The target was a HEPN domain-containing protein. Its binding site spanned helices and adjoining loops, where exposed aromatic and aliphatic side chains lay beside a cluster of acidic ones.

Target sequence: MIKISKISLRWLRQAESDLNAAKNSMNSKNYDWSCFQSQQAAEKCLKAFLYNRGYTSIITHSLKELVMEAEKREQLFSKIKLGAKYLDMFYIPTRYPNGLAGNLAPFEFYEEEDAKKCIGYAESILTTVKKLI

Starting sequence of the 69-residue minibinder: SLEGIREQFERDADVLQGSPYLPRHRELFAAFQRAAARVLAEGTPESQAELERAFRAVMLFMAEYRRQQ

This is the structural model for those sequences.
Amino acid sequence: MIKISKISLRWLRQAESDLNAAKNSMNSKNYDWSCFQSQQAAEKCLKAFLYNRGYTSIITHSLKELVMEAEKREQLFSKIKLGAKYLDMFYIPTRYPNGLAGNLAPFEFYEEEDAKKCIGYAESILTTVKKLI
Amino acid sequence: SLEGIREQFERDADVLQGSPYLPRHRELFAAFQRAAARVLAEGTPESQAELERAFRAVMLFMAEYRRQQ
């Protein structure tokens, strides 16, 4: 039987919102934002799972660390571990405004295919977490 | 921030573990770290331009890596 805590449910709702935003960003050709929002959705999914399993404090933003911890509680996460590690490539570039002289345009480093992969991995992680909580 | 970029590039290195792409990424990341240290020490337009070049080199390398996957 899957237990859902209030905290876990809040993180899951936020993850779903981020995934919807990632899809909207891709449709608007904002691929850097789509990748970042996909990464955020996956992070929140994994946090939702860990809170459901009794964790009281989670401070890491690393999808690798989150999924390794989740795998200790549930073997199904072994199937999405590579996707979670892939998403770690998209943590910062879209959150980097003009910090490097204002000439940097992170969007020029991301294409539609990047966003499609990111959304696909985030959807797989969300589906997995929803089955388990 | 420069710390946020450093964290992203460290995560990139983790993704590249066990692949033939890791040695070149290490070289580009090291160049970025040296450029970041120089900006903190000097803060000149030349040091900022070096940091921008080093940042772009890592970003382009990772973009190329993704296109080959």

All structures and effects on binding were computed, not measured. Initially, binder helix 1 lay along the target from Asp88 to Tyr96, while helix 3 covered target Leu104 and Phe109 and presented arginines to nearby carboxylates. Each step made substitutions in the binder and was compared with the reference, the best design up to that point.

Step 1 modeled Arg11Tyr, Val15Phe and Arg56Met, which appeared to impair binding severely. In the reference, binder Arg11 and Arg56 had formed salt bridges with target Asp88 and Glu108, respectively, and Val15 had rested against target Lys85 and Met89. The variant could not be placed reliably on the target, so the cause remained unresolved.

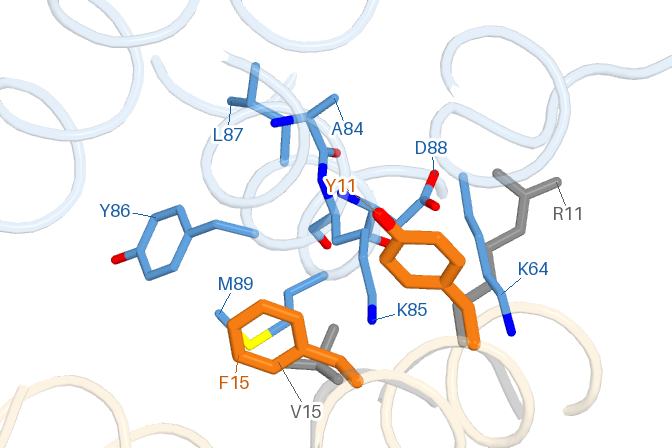
Arg11Tyr and Val15Phe are overlaid on the earlier pose near target Lys85, Asp88 and Met89, with old side chains gray, new ones orange and target residues blue. Throughout, dashed lines are the polar contacts of just the one model drawn; some don't hold up in repeat predictions, and the text doesn't count them.

In step 2, the finding for Arg11Ile, Asp12Tyr and Gln17Glu was that they strengthened the predicted interaction. Binder Ile11 gave up the salt bridge but stayed against target Asp88 and Tyr91. Whereas Asp12 had only grazed target Met89, Tyr12 packed against it and hydrogen-bonded to its backbone, plausibly covering this nonpolar patch better. Position 17 made no persistent contact before or after. The pose also shifted, bringing the binder's N-terminus to target Arg95 and Pro97. All three substitutions were carried forward in the new reference.

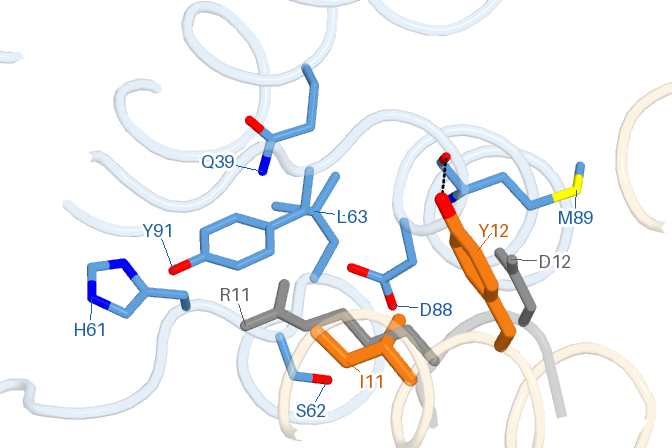
Arg11Ile and Asp12Tyr are shown with target Asp88, Met89 and Tyr91.

Following Gln8Phe, Phe55Asp and Met59Glu in step 3, the binder was predicted to bind far more weakly. Binder Gln8 had hydrogen-bonded to target Tyr96, Phe55 had nestled among target Tyr96, Leu100 and Leu104, and Met59 had touched target Phe109. No dependable pose emerged, although burying carboxylates against such a hydrophobic surface would probably be costly.

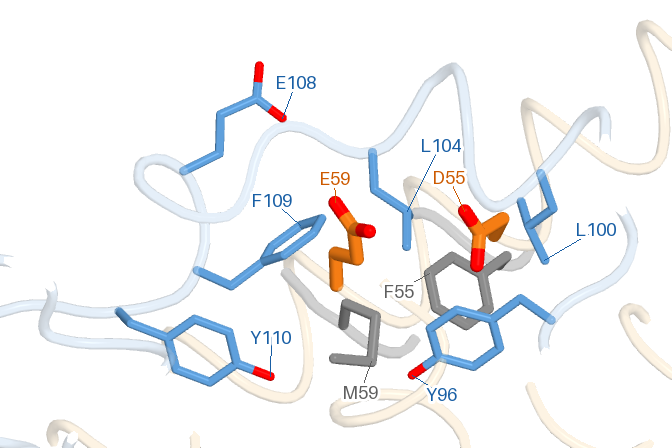
Phe55Asp and Met59Glu are overlaid on the earlier pose beside target Tyr96, Leu104 and Phe109.

Step 4 examined Val15Asp, Phe55Thr and Met59Leu, which appeared to reduce modeled binding greatly. The original side chains had met target Met89, the patch around Leu100, and Phe109, respectively. The variant's position was uncertain, but a charge beside methionine and a small polar group in place of a ring may both have eroded hydrophobic packing.

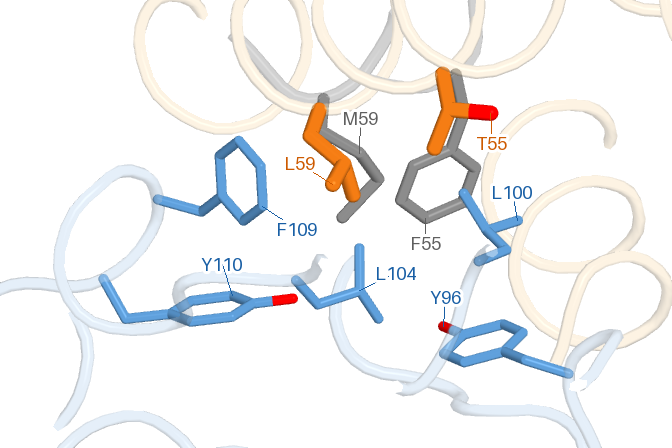
Phe55Thr and Met59Leu are superimposed on the earlier pose near target Leu100, Leu104 and Phe109.

The effect of Phe55Ile, Ala63Thr and Arg67His in step 5 was a much weaker predicted interaction. Binder Ile55 kept target Leu104 but no longer reached Tyr96 or Leu100. His67, shorter than arginine and mostly neutral, lost the salt bridges to target Glu111 and Asp114. A new hydrogen bond from binder Thr63 to the backbone of target Phe109 evidently did not compensate.

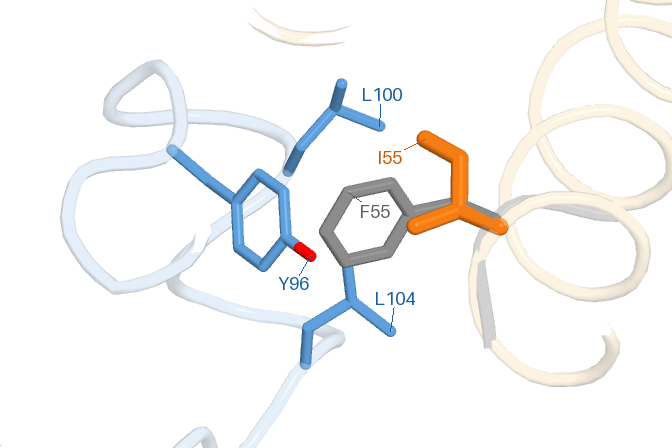
Phe55Ile is shown with target Tyr96, Leu100 and Leu104.

After Ser1Val, Tyr12Leu and Met59Tyr in step 6, computed binding was weaker. Binder Tyr59 spread beyond target Phe109 to Pro106 and Tyr110, but positions 1 and 12 lost their hydrogen bonds to the target backbone. Binder Glu52 also left target Leu100 and Asn103, and binder Asp14 approached target Glu65, a potentially repulsive pairing.

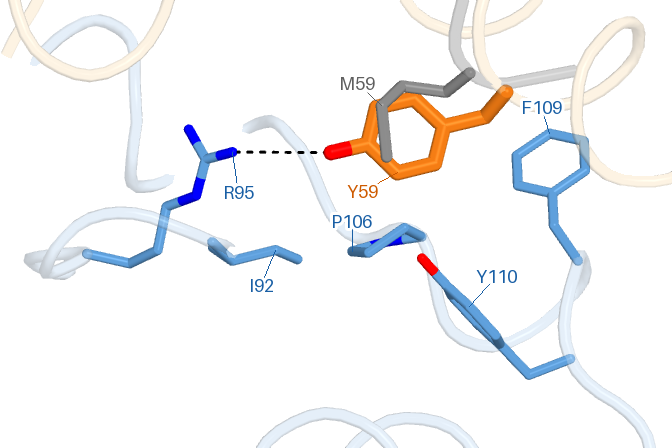
Met59Tyr is shown with target Pro106, Phe109 and Tyr110.

Step 7 modeled Leu60Ala, Ala63Gln and Gln69Asn, which appeared to leave binding essentially unaffected. Binder positions 60 and 63 both stayed on target Phe109, Gln63 added a hydrogen bond to target Glu111, and the Asn69 backbone added one to target Lys117. Packing lost near the binder's N-terminus may have offset these gains. The reference was retained.

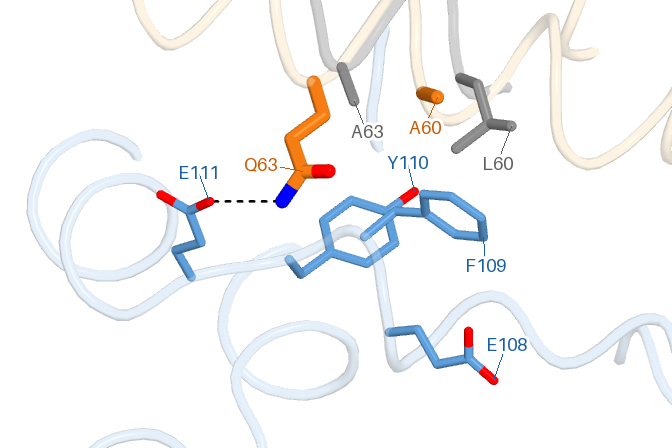
Ala63Gln and Leu60Ala are shown beside target Phe109 and Glu111.

In step 8, the result of Ile11Val, Glu52Ile and Phe55Ala was a weaker predicted interaction. The shorter binder Val11 lost target Tyr91, and Ile52 preserved packing on target Leu100 and Asn103 without glutamate's hydrogen bond. Ala55 scarcely reached target Leu104, probably leaving bare the surface that phenylalanine had covered.

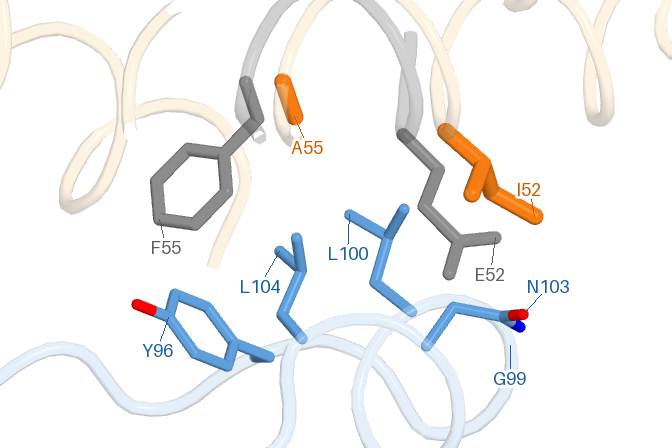
Glu52Ile and Phe55Ala are shown with target Tyr96, Leu100, Asn103 and Leu104.

Following Tyr12His and Arg56His in step 9, the binder was expected to bind more weakly. Binder His12 only brushed target Met89, without tyrosine's hydrogen bond, while His56 exchanged the salt bridge with target Glu108 for contact with Phe109. Histidine may have been too short to reproduce either original interaction.

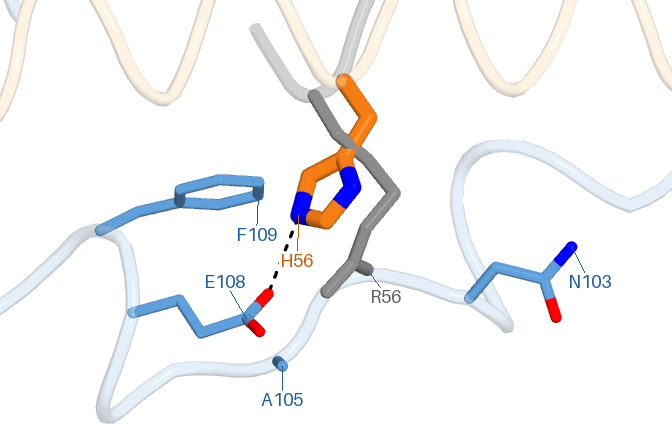
Arg56His is shown beside target Glu108 and Phe109.

Step 10 introduced Tyr12Leu, Arg56Phe and Arg67Gln, which appeared to impair modeled binding severely. Binder Leu12 still touched target Met89, but its side chain could not hydrogen-bond. Phe56 lay against target Pro106 and Phe109, and binder Gln67 made no lasting contact. Both replaced arginines had paired with target carboxylates, suggesting that added nonpolar contact was a poor exchange for charge complementarity.

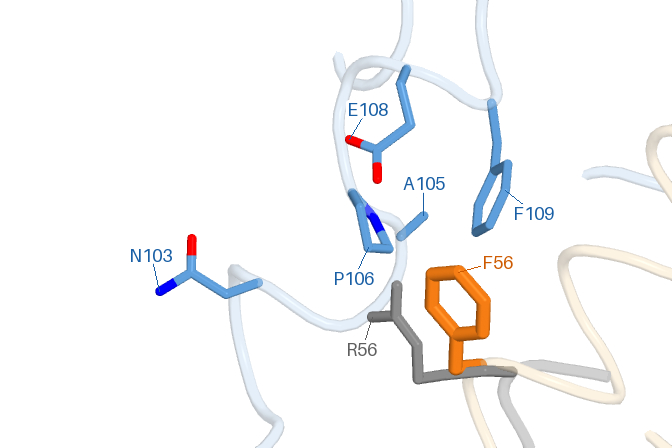
Arg56Phe is shown with target Pro106, Glu108 and Phe109.

The finding for Ile5Tyr and Ala63Ile in step 11 was that they greatly weakened the predicted interaction. Each kept its target partners, Tyr96 and Pro97 for position 5 and Phe109 for position 63. Elsewhere, binder Tyr12 lost its hydrogen bond, Glu52 left target Leu100, and Asp14 neared the like-charged target Glu65. The extra bulk may have disturbed how the helices were seated.

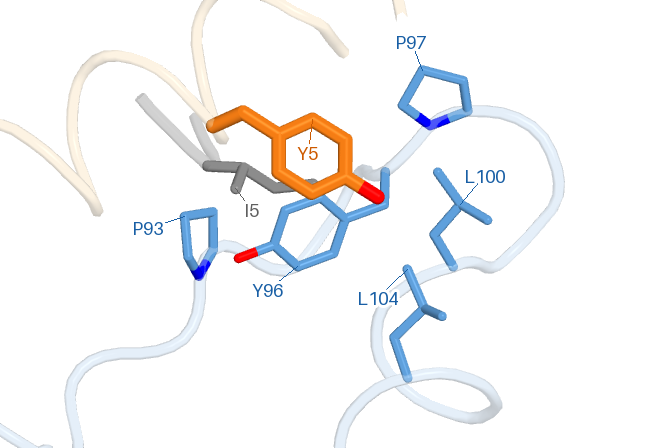
Ile5Tyr is shown beside target Tyr96 and Pro97.

With Phe55Met and Arg66Tyr in step 12, computed binding was far weaker. Binder Arg66 had lain against target Tyr86, Met89 and Phe90 while hydrogen-bonding to the Phe109 backbone and pairing with Asp114. Neutral tyrosine was unlikely to fill all these roles. However, no trustworthy pose was obtained, and loss of the ring at binder position 55 could also have contributed.

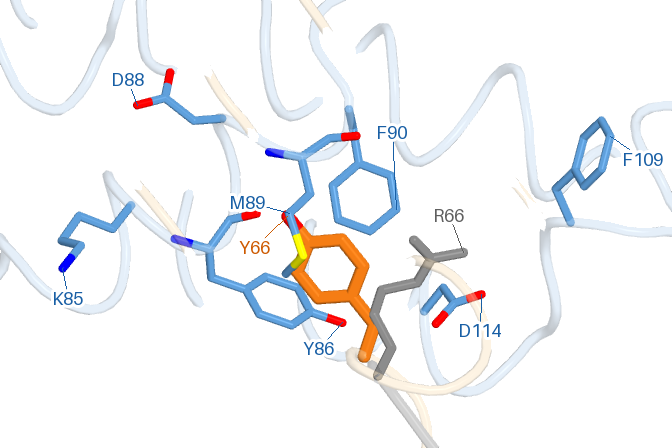
Arg66Tyr is overlaid on the earlier pose among target Tyr86, Met89, Phe90 and Asp114.

Step 13 modeled Ile11Pro, Tyr12Phe and Phe55Gln, which appeared to impair binding greatly. The complex was too uncertain for contacts to be assigned. On chemical grounds, proline could distort binder helix 1 beside target Asp88 and Tyr91, Phe12 lacked the hydroxyl for bonding to target Met89, and Gln55 offered a polar amide to a hydrophobic patch.

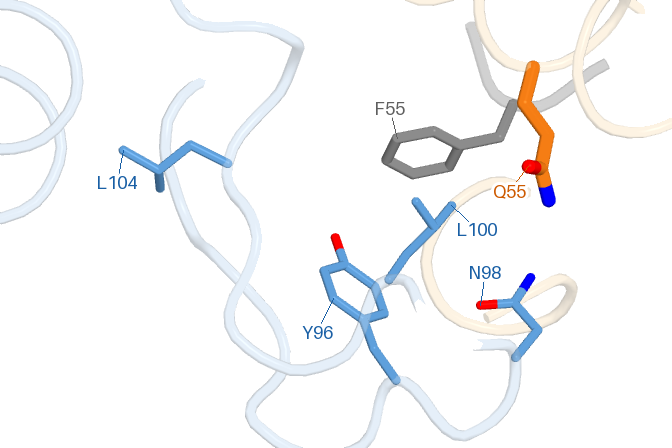
Phe55Gln is shown with target Tyr96, Leu100 and Leu104.

In step 14, the consequence of Gln8Val and Glu52Tyr was a much weaker predicted interaction. Binder Val8 remained against target Tyr91 and Pro93 but lost the hydrogen bond to Tyr96. Binder Tyr52 touched target Asn103 without bonding to it and no longer met Leu100. The lost polar contacts may have helped to align the binder on this loop.

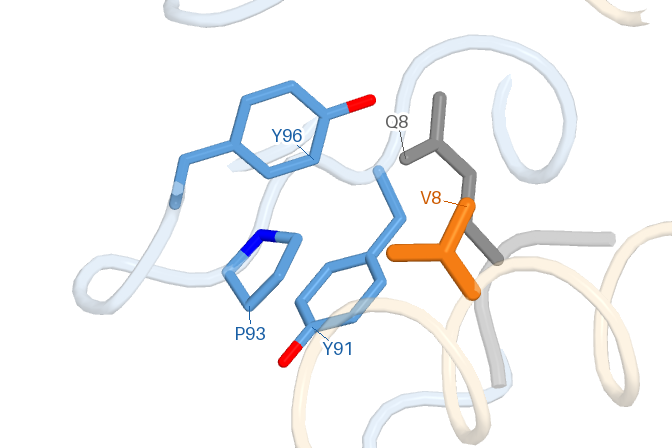
Gln8Val is shown with target Tyr91, Pro93 and Tyr96.

Following Val15Glu, Arg56Lys and Met62Leu in step 15, the binder was predicted to bind much more weakly. Binder Val15 and Met62 had both contacted target Met89, and Arg56 had paired with target Glu108. No reliable arrangement was found. As in step 4, an acid at binder position 15, near target Met89 and Asp88, was a plausible but unproven cause.

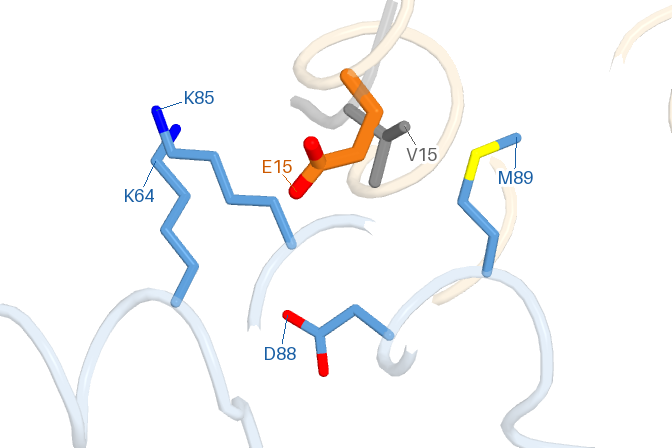
Val15Glu is superimposed on the earlier pose near target Lys85, Asp88 and Met89.

Step 16 examined Gly4Ala, Phe55Leu and Met59Leu, which appeared to reduce modeled binding. Binder Ala4 gained contact with target Ile92, and Leu59 reached target Tyr96 as well as Phe109. However, binder Leu55 lost target Leu100, and the N-terminus released target Arg95 and Pro97. Leucine at position 55 seemed to replace the broader ring only partly.

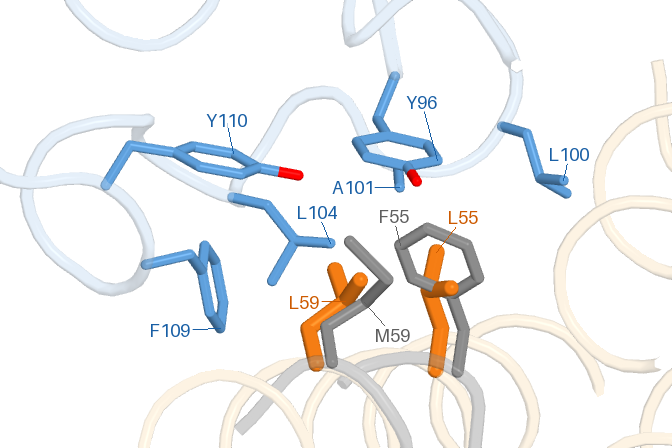
Phe55Leu and Met59Leu are shown with target Tyr96, Leu100, Leu104 and Phe109.

The effect of Arg56Asn and Arg67Lys in step 17 was to weaken the predicted interaction. Binder Asn56 rested on target Phe109 instead of pairing with Glu108. Binder Lys67, although still positive, hardly reached target Glu111 and formed no salt bridge, suggesting that arginine's reach and guanidinium group mattered as well as its charge.

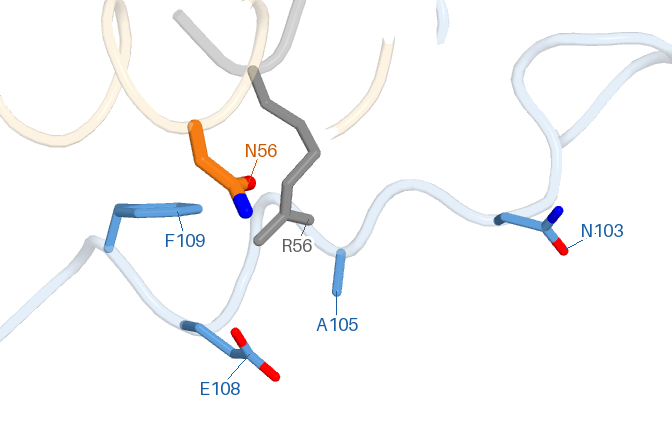
Arg56Asn is shown beside target Glu108 and Phe109.

After Arg6Asn and Gln48Arg in step 18, the binder was predicted to bind more strongly. Neither position contacted the target consistently before or after, so direct contacts did not explain the gain. The pose shifted, bringing binder Ile5, Glu7 and Gln8 against target Arg95, Ile92 and Thr94, respectively, while binder Ser1 and Leu2 lost their contacts with target Arg95 and Pro97. Both substitutions were kept.

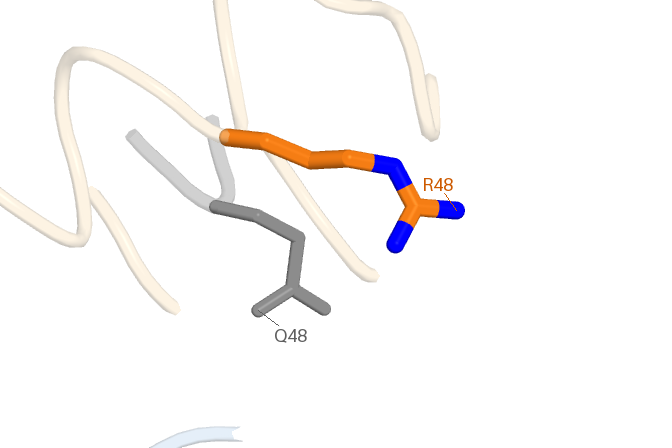
Gln48Arg is shown with no target residue near enough to be drawn.

The step 18 design was the best overall. It carried Arg6Asn, Arg11Ile, Asp12Tyr, Gln17Glu and Gln48Arg, had a confidently modeled interface, and was predicted to bind far better than the starting design.

Final sequence: SLEGINEQFEIYADVLEGSPYLPRHRELFAAFQRAAARVLAEGTPESRAELERAFRAVMLFMAEYRRQQ

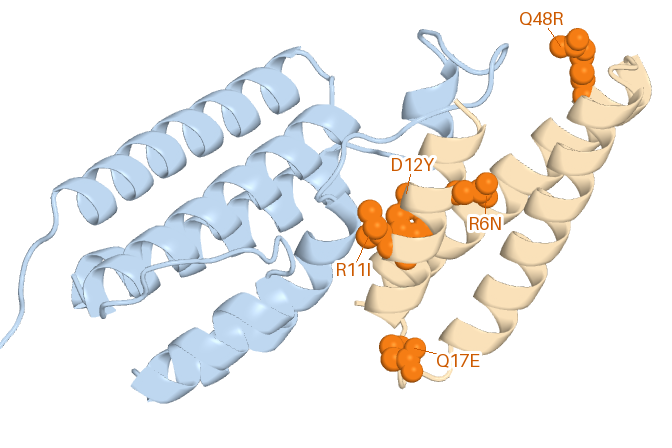
The whole final complex is shown with the target pale blue, the binder pale orange and side chains that differ from the start as orange spheres.

Because substitutions were always combined, preferences at single positions remained inferences. The predictions favored hydrophobic cover for target Met89, supplied by binder Ile11, Tyr12, Val15, Met62 and Tyr65. Along the target loop from Thr94 to Leu100, they favored aliphatic Ile5, hydrogen-bonding Gln8 and aromatic Phe55 on the binder, with Met59 on target Phe109 nearby. Every variant lacking Phe55 fared worse. The target's acidic edge was best matched by binder Arg56 at Glu108 and binder Arg66 at Asp114. Keeping binder Arg67 was also favored, although its salt bridges were absent from the final pose.

The predictions tolerated alanine at binder position 60 together with glutamine at 63 and asparagine at 69. They disfavored combinations that placed acids at binder positions 15, 55 or 59, shrank position 55, put proline in helix 1, or exchanged the interfacial arginines or the hydrogen-bonding Gln8 for nonpolar contact alone.